Q: The target is a Kribbella recombinase family protein: MTIIHGEIMEIKKPTRPFVAIYLRELKPMTASEMAHATSFLMTRARRRGFNPDEVEIFVEKLETAPAAFQKMADKLTERGERVMMIPSIKDLDGLGSPPLAVIEALTADRVEVLITGPVT

The starting nanobody, numbered sequentially, is: QVQLQESGGGLVQAGGSLRLSCKASGISVSDYVMTWYRQAPGKERELVALIARNGRTITVDSVKGRFTISRDNVQNTVYLEMNNLKPEDTAVYYCNAVDVNTHPEYWGQGTQVTVSS

Predicted complex (target, then binder):
Amino acid sequence: MTIIHGEIMEIKKPTRPFVAIYLRELKPMTASEMAHATSFLMTRARRRGFNPDEVEIFVEKLETAPAAFQKMADKLTERGERVMMIPSIKDLDGLGSPPLAVIEALTADRVEVLITGPVT
Amino acid sequence: QVQLQESGGGLVQAGGSLRLSCKASGISVSDYVMTWYRQAPGKERELVALIARNGRTITVDSVKGRFTISRDNVQNTVYLEMNNLKPEDTAVYYCNAVDVNTHPEYWGQGTQVTVSS
């Protein structure tokens, strides 16, 4: 943590990993279904050893531009260790490139992509 | 003409191992994102593993640590090494090649993997 105005000039290494979970609404979903999907993904992150405070969830709504993806990407590029978790490659639909092209770009940018499988 | 031919499937007991091969012709596997998918009866086809053109690999959580994808550019072949097989791995396994720039997509005919208890 770097605090410039607080007189702490020590540059702290991230003390814990950061995992970005990305979930795209692929079909209309109720608020309850969306809550279940995010709970499922958080559970999968915990099984991989991530604490809840090491995880940030980015949800892309069906009818919106991919603003959540852009916010997530911005946060990932600020990290030395870049980890992204998605249910399937279909969650990368609608980003202006085919999902596999997005996967290749992420891997070239040293993002580790974890695929959990479909939300159940 | 582009062809992907899967082989190496079969019947195996739980805990066993198989190595699937995907021999390509008409393309170079190093120019494509190569992917293994599988489809169990009554289920949708699902991604199992992929290898990007830069050689990085991704495996889905359910097979991570048990399955390994690799590529031999000289033999123009992609492999799926499957260890500690479980009955839920029973499916038809398909090889897929995608040119992410021009988006042609090619599929093999599939190879059956059956894991008995």

A: All structures and binding outcomes here are computed, not measured.

Q: The binder's Arg53, in CDR2, forms a salt bridge and a backbone hydrogen bond with the target's helical Glu104. What does Arg53→Lys do?

A: Predicted binding is about unchanged, so the starting design remains the parent. Lysine loses the salt bridge but keeps the hydrogen bond and packing, suggesting the ion pair is dispensable.

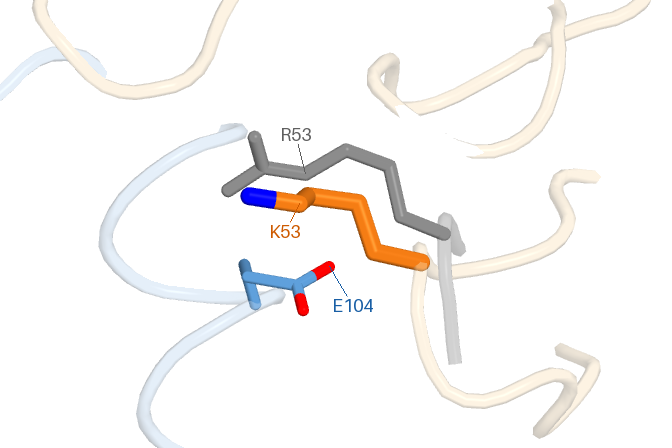
Arg53→Lys beside Glu104, with the old side chain gray, the new orange and target residues blue. Throughout, dashed lines are the polar contacts of just the one model drawn; only those that persist from model to model count as bonds in the text.

Q: Leu50 in CDR2 rests against target Ile103. What about Leu50→Ser?

A: The mutant ranks far worse and has no reliable docking position. Small, polar serine probably leaves that hydrophobic side chain uncovered.

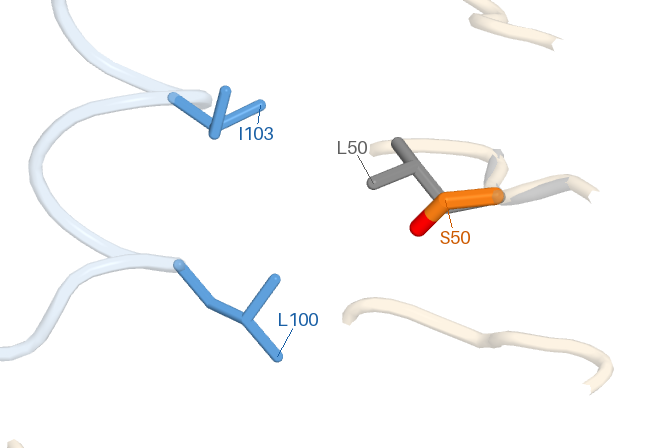
Leu50→Ser, overlaid on the parent's pose, near target Leu100 and Ile103.

Q: Arg53→Tyr comes with Val100→Arg in CDR3. The arginine paired with target Glu104, and the valine touched target Leu100 and Ala101.

A: This is a much poorer predicted binder, with no convincing placement. Either a rigid ring at 53 or a long, charged chain on that nonpolar patch could be responsible.

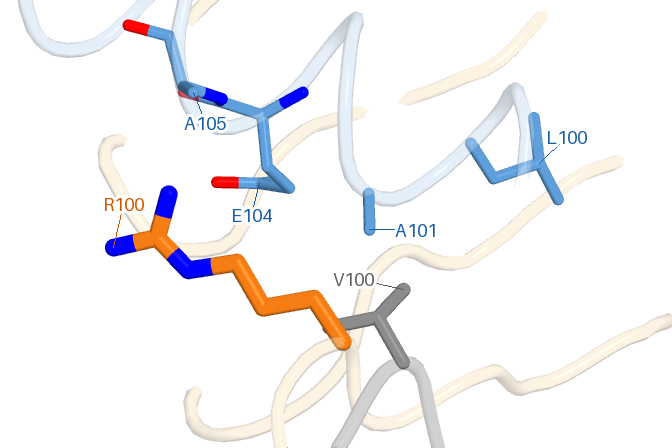
Val100→Arg near target Leu100, Ala101, Glu104 and Ala105.

Q: And Val33→Tyr with Ile58→Thr? Val33 in CDR1 meets target Leu100 and Glu104, while Ile58 in CDR2 covers target Ile103, Val113 and Ile115.

A: The pair is expected to hurt badly, and the binding mode becomes uncertain. Tyrosine may crowd the helix, or threonine may cover the hydrophobic patch poorly.

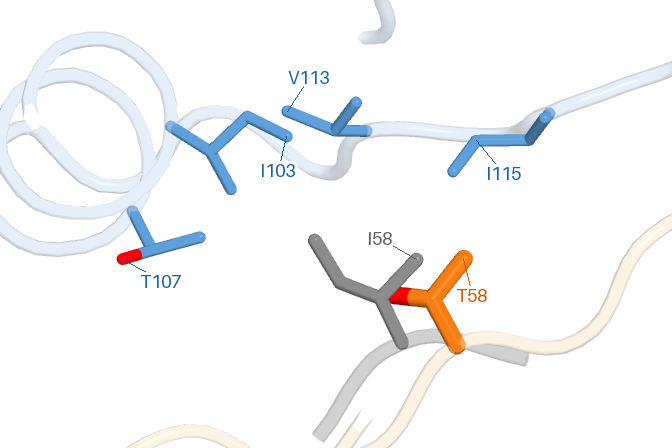
Ile58→Thr near target Ile103, Thr107, Val113 and Ile115.

Q: What if Arg53→Leu replaces the salt bridge partner of target Glu104?

A: The mutant is a better predicted binder and becomes the parent. Leucine keeps the backbone hydrogen bond and packing, perhaps with less flexibility to lose. Elsewhere, the binder's Tyr37 gains contact with target Ile89 and its Val100 with Glu104, while Asn54 and Arg56 lose hydrogen bonds to target Thr107.

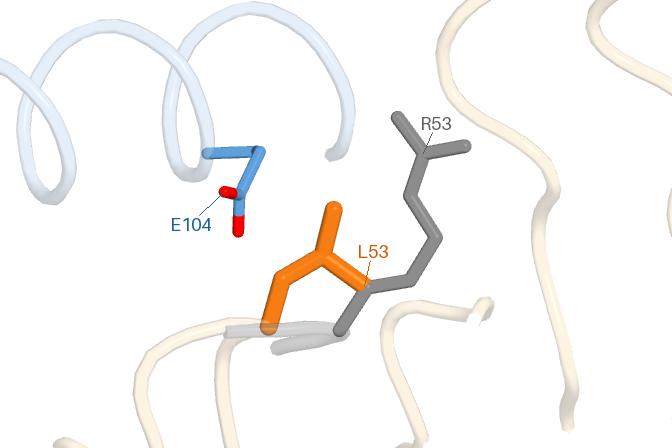
Arg53→Leu beside target Glu104.

Q: Thr35 in CDR1 grazes target Leu100, and Arg56 in CDR2 lies against target Thr107. How does Thr35→Tyr with Arg56→Asp fare?

A: The modelled interaction gets much weaker, with no dependable pose. Tyrosine may not fit, or aspartate may be unwelcome near target Glu112; this mutant cannot separate the two.

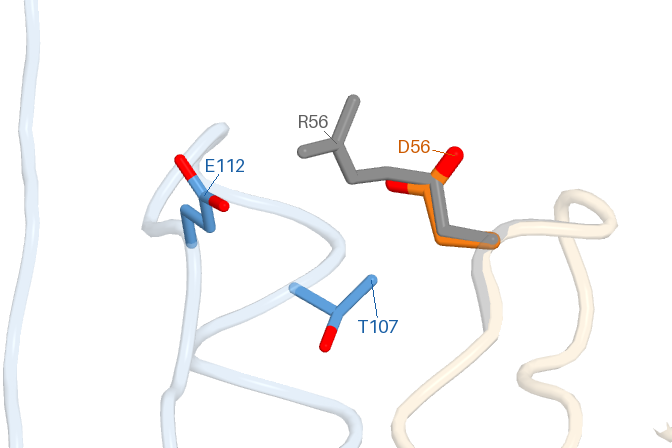
Arg56→Asp, overlaid on the parent's pose, near target Thr107 and Glu112.

Q: Consider Thr35→Ser with Leu53→Ser, at the light contact with target Leu100 and the packing against target Glu104.

A: It ranks level with the parent and is not kept. Ser35 still brushes Leu100, and Ser53 trades packing for an extra hydrogen bond to Glu104, possibly an even exchange. The binder's Asp61 loses its salt bridge to target Arg44.

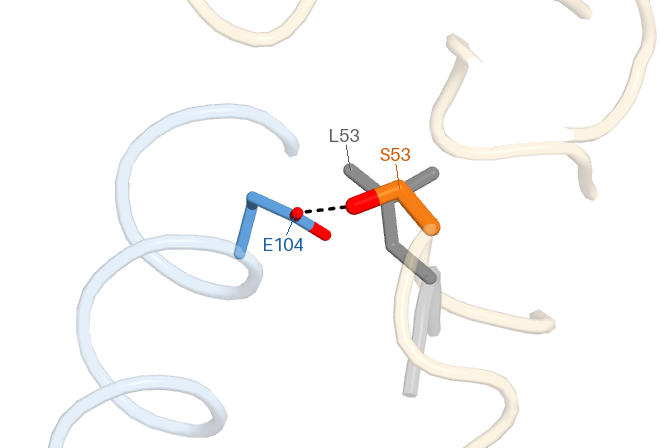
Leu53→Ser beside target Glu104.

Q: Leu53→Phe puts a ring where leucine leans on target Glu104. What follows?

A: Binding is predicted to be far weaker. Both the packing and the backbone hydrogen bond persist, so the contacts do not explain the drop.

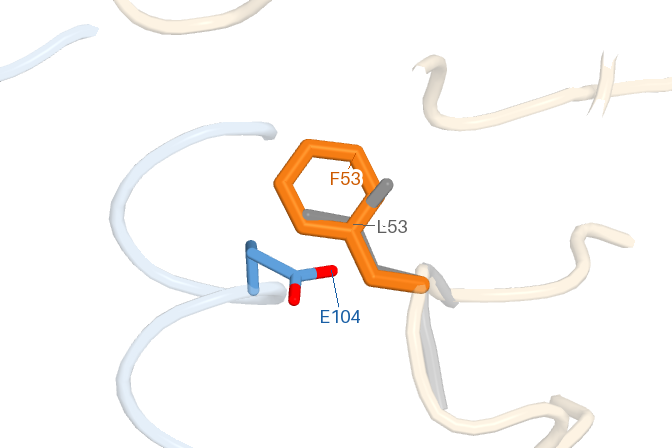
Leu53→Phe beside target Glu104.

Q: What about Leu53→Arg with Val100→Asn? Both old residues touch target Glu104, and the valine also meets target Ala101.

A: The mutant ranks much worse. Arg53 restores its salt bridge, and Asn100 hydrogen-bonds to Glu104 while still touching Ala101. Arginine already trailed leucine, and asparagine may add a cost for shedding water, so extra polar bonds need not pay.

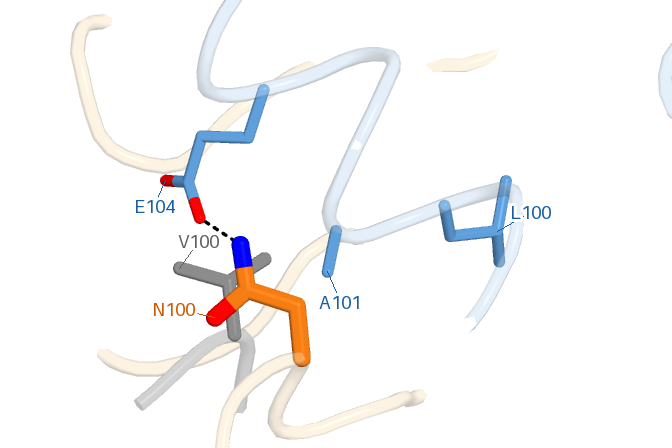
Val100→Asn near target Leu100, Ala101 and Glu104.

Q: What does Thr35→Tyr do alone, where threonine just reaches target Leu100?

A: It is expected to hurt severely, leaving no trustworthy pose. There is probably no room for a ring. This substitution could account for the earlier result with Arg56→Asp, so aspartate's own effect stays unknown.

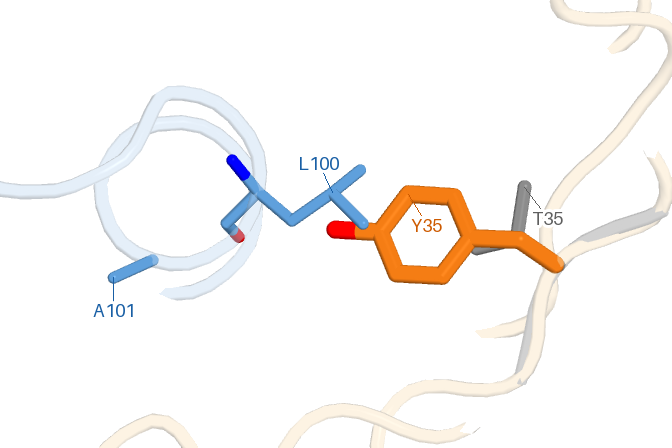
Thr35→Tyr, overlaid on the parent's pose, near target Leu100 and Ala101.

Q: Ile58 sits on the target's strand residues Val113 and Ile115, and His103 in CDR3 on its loop residue Pro98. How about Ile58→Tyr with His103→Trp?

A: The result is a far poorer predicted binder that finds no settled position. Both side chains grow, and either might push the surfaces apart.

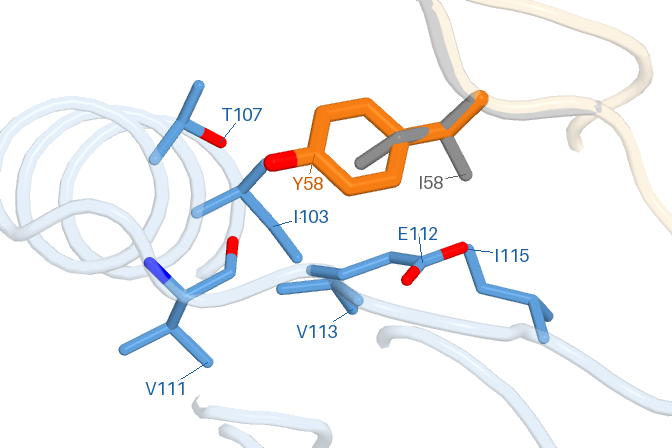
Ile58→Tyr, overlaid on the parent's pose, near target Ile103, Thr107, Val113 and Ile115.

Q: And Thr35→Ser by itself, at that faint contact with target Leu100?

A: The ranking hardly moves, and the parent stays. Serine brushes Leu100 too, and the binder's His103 picks up target Ser97. Threonine's methyl group apparently contributes little.

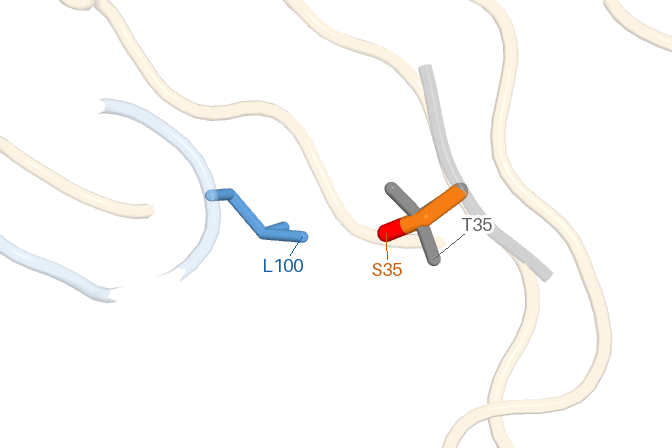
Thr35→Ser beside target Leu100.

Q: Asn54 in CDR2 now only skims target Thr107 and Ala108. What happens with Asn54→Tyr?

A: The modelled interaction weakens sharply. Tyrosine makes only a glancing contact with target Glu104, which offers no clear reason for so large a loss.

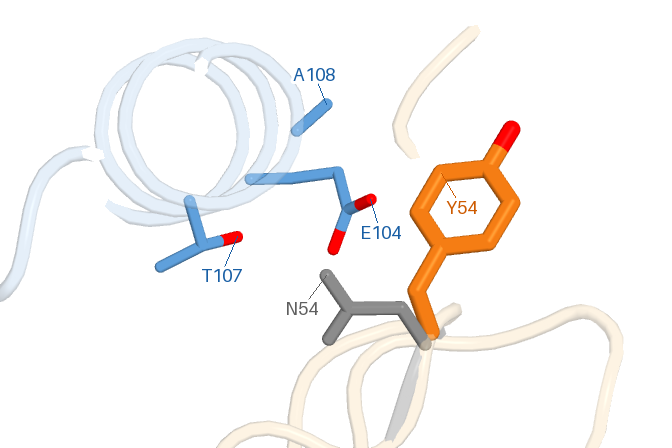
Asn54→Tyr near target Glu104, Thr107 and Ala108.

Q: The binder's Val100 nestles against target Ala101 and Glu104. What of Val100→His?

A: That mutant is predicted to bind much more weakly, and its placement is unreliable. A larger, polar ring probably fits this helix face less well than compact valine.

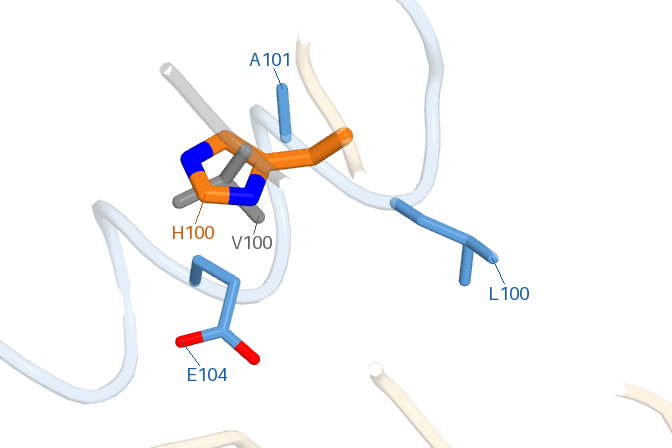
Val100→His near target Leu100, Ala101 and Glu104.

Q: Tyr32→His comes with Asn54→Arg. Tyr32 in CDR1 has no consistent target contact, and Asn54 lightly touches target Thr107 and Ala108.

A: Together they are expected to help, and both enter the parent. His32 also lacks a steady contact, while Arg54 grazes target Glu104 and Ala108. Positive charge near the glutamate might contribute, but no salt bridge appears and neither substitution can be credited alone.

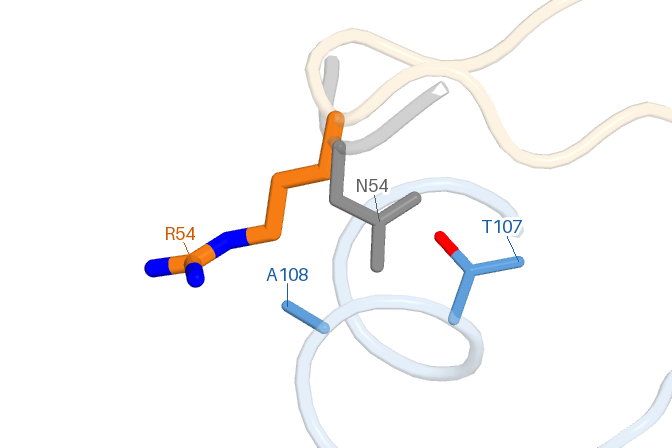
Asn54→Arg near target Thr107 and Ala108.

Q: In this parent, Arg56 rests on target Arg110. What does Arg56→Trp do?

A: It ranks far worse. Tryptophan lies against target Thr107 instead, and its rigid ring may suit this polar area less well than a flexible, charged chain.

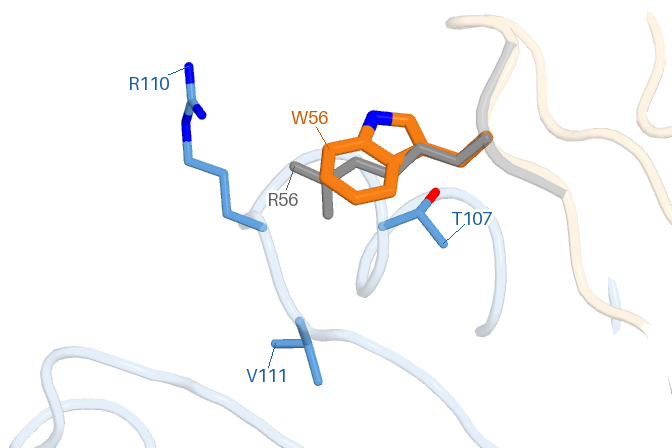
Arg56→Trp near target Thr107, Arg110 and Val111.

Q: Val98 in CDR3 contacts target Leu100. How does Val98→Leu compare?

A: It is predicted to bind more tightly and is carried forward. Leucine keeps Leu100 and also reaches target Ala101, so the extra carbon probably fills spare nonpolar space.

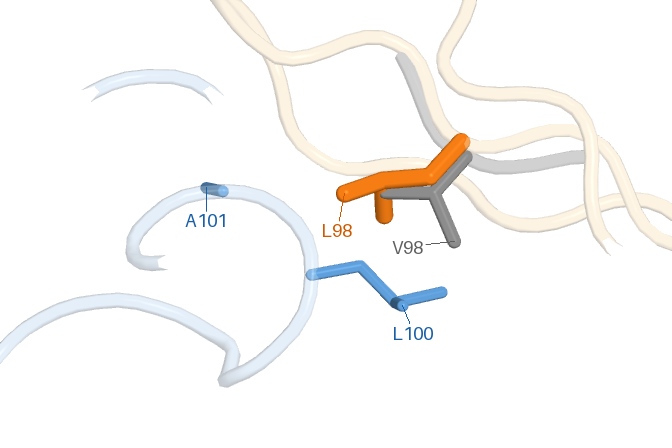
Val98→Leu near target Leu100 and Ala101.

Q: And Leu50→Trp, where leucine covers target Ile103?

A: The mutant is a much poorer predicted binder, with no credible pose, and the parent stands. Since serine also fares badly, the site seems to need both hydrophobicity and moderate size.

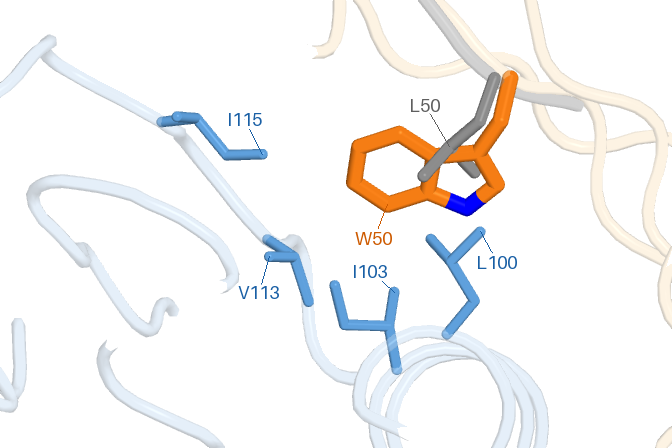
Leu50→Trp near target Leu100, Ile103, Val113 and Ile115.

Q: Which design is best overall?

A: The one carrying Tyr32→His, Arg53→Leu, Asn54→Arg and Val98→Leu ranks far better than the start and has a confidently predicted interface: QVQLQESGGGLVQAGGSLRLSCKASGISVSDHVMTWYRQAPGKERELVALIALRGRTITVDSVKGRFTISRDNVQNTVYLEMNNLKPEDTAVYYCNALDVNTHPEYWGQGTQVTVSS

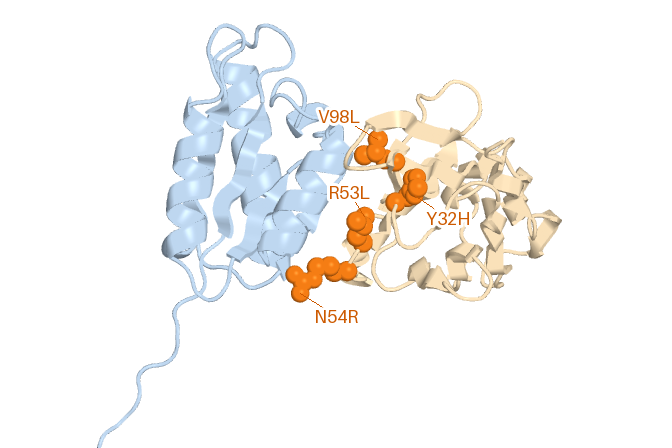
The final complex, with the target pale blue, the binder pale orange and the changed side chains as orange spheres.

Q: What does this target want from a binder?

A: The predictions favor medium-sized aliphatic side chains on its helix and neighboring strand: Leu50 on target Ile103, Leu98 on target Leu100 and Ala101, and Val33, Leu53 and Val100 around target Glu104. Position 53 keeps a backbone hydrogen bond there and needs no salt bridge; serine also appears tolerated. Ile58 covers target Val113 and Ile115, though it and Val33 are changed only in paired substitutions.

The framework supplies modelled contacts that no mutant tests. Tyr37 and Leu47 meet target Ile89, Val60 meets target Ile115, and Glu44 pairs with target Lys90. Asp61 forms salt bridges with target Arg44 and Arg48 and a backbone hydrogen bond with Ile115.

The predictions also favor a small residue at binder position 35, arginine over tryptophan at 56, and His32 together with Arg54. They argue against aromatic rings at 35, 50, 53, 54 and 56, shrinking Leu50 to serine, and probably polar or bulky replacements for the binder's Val100.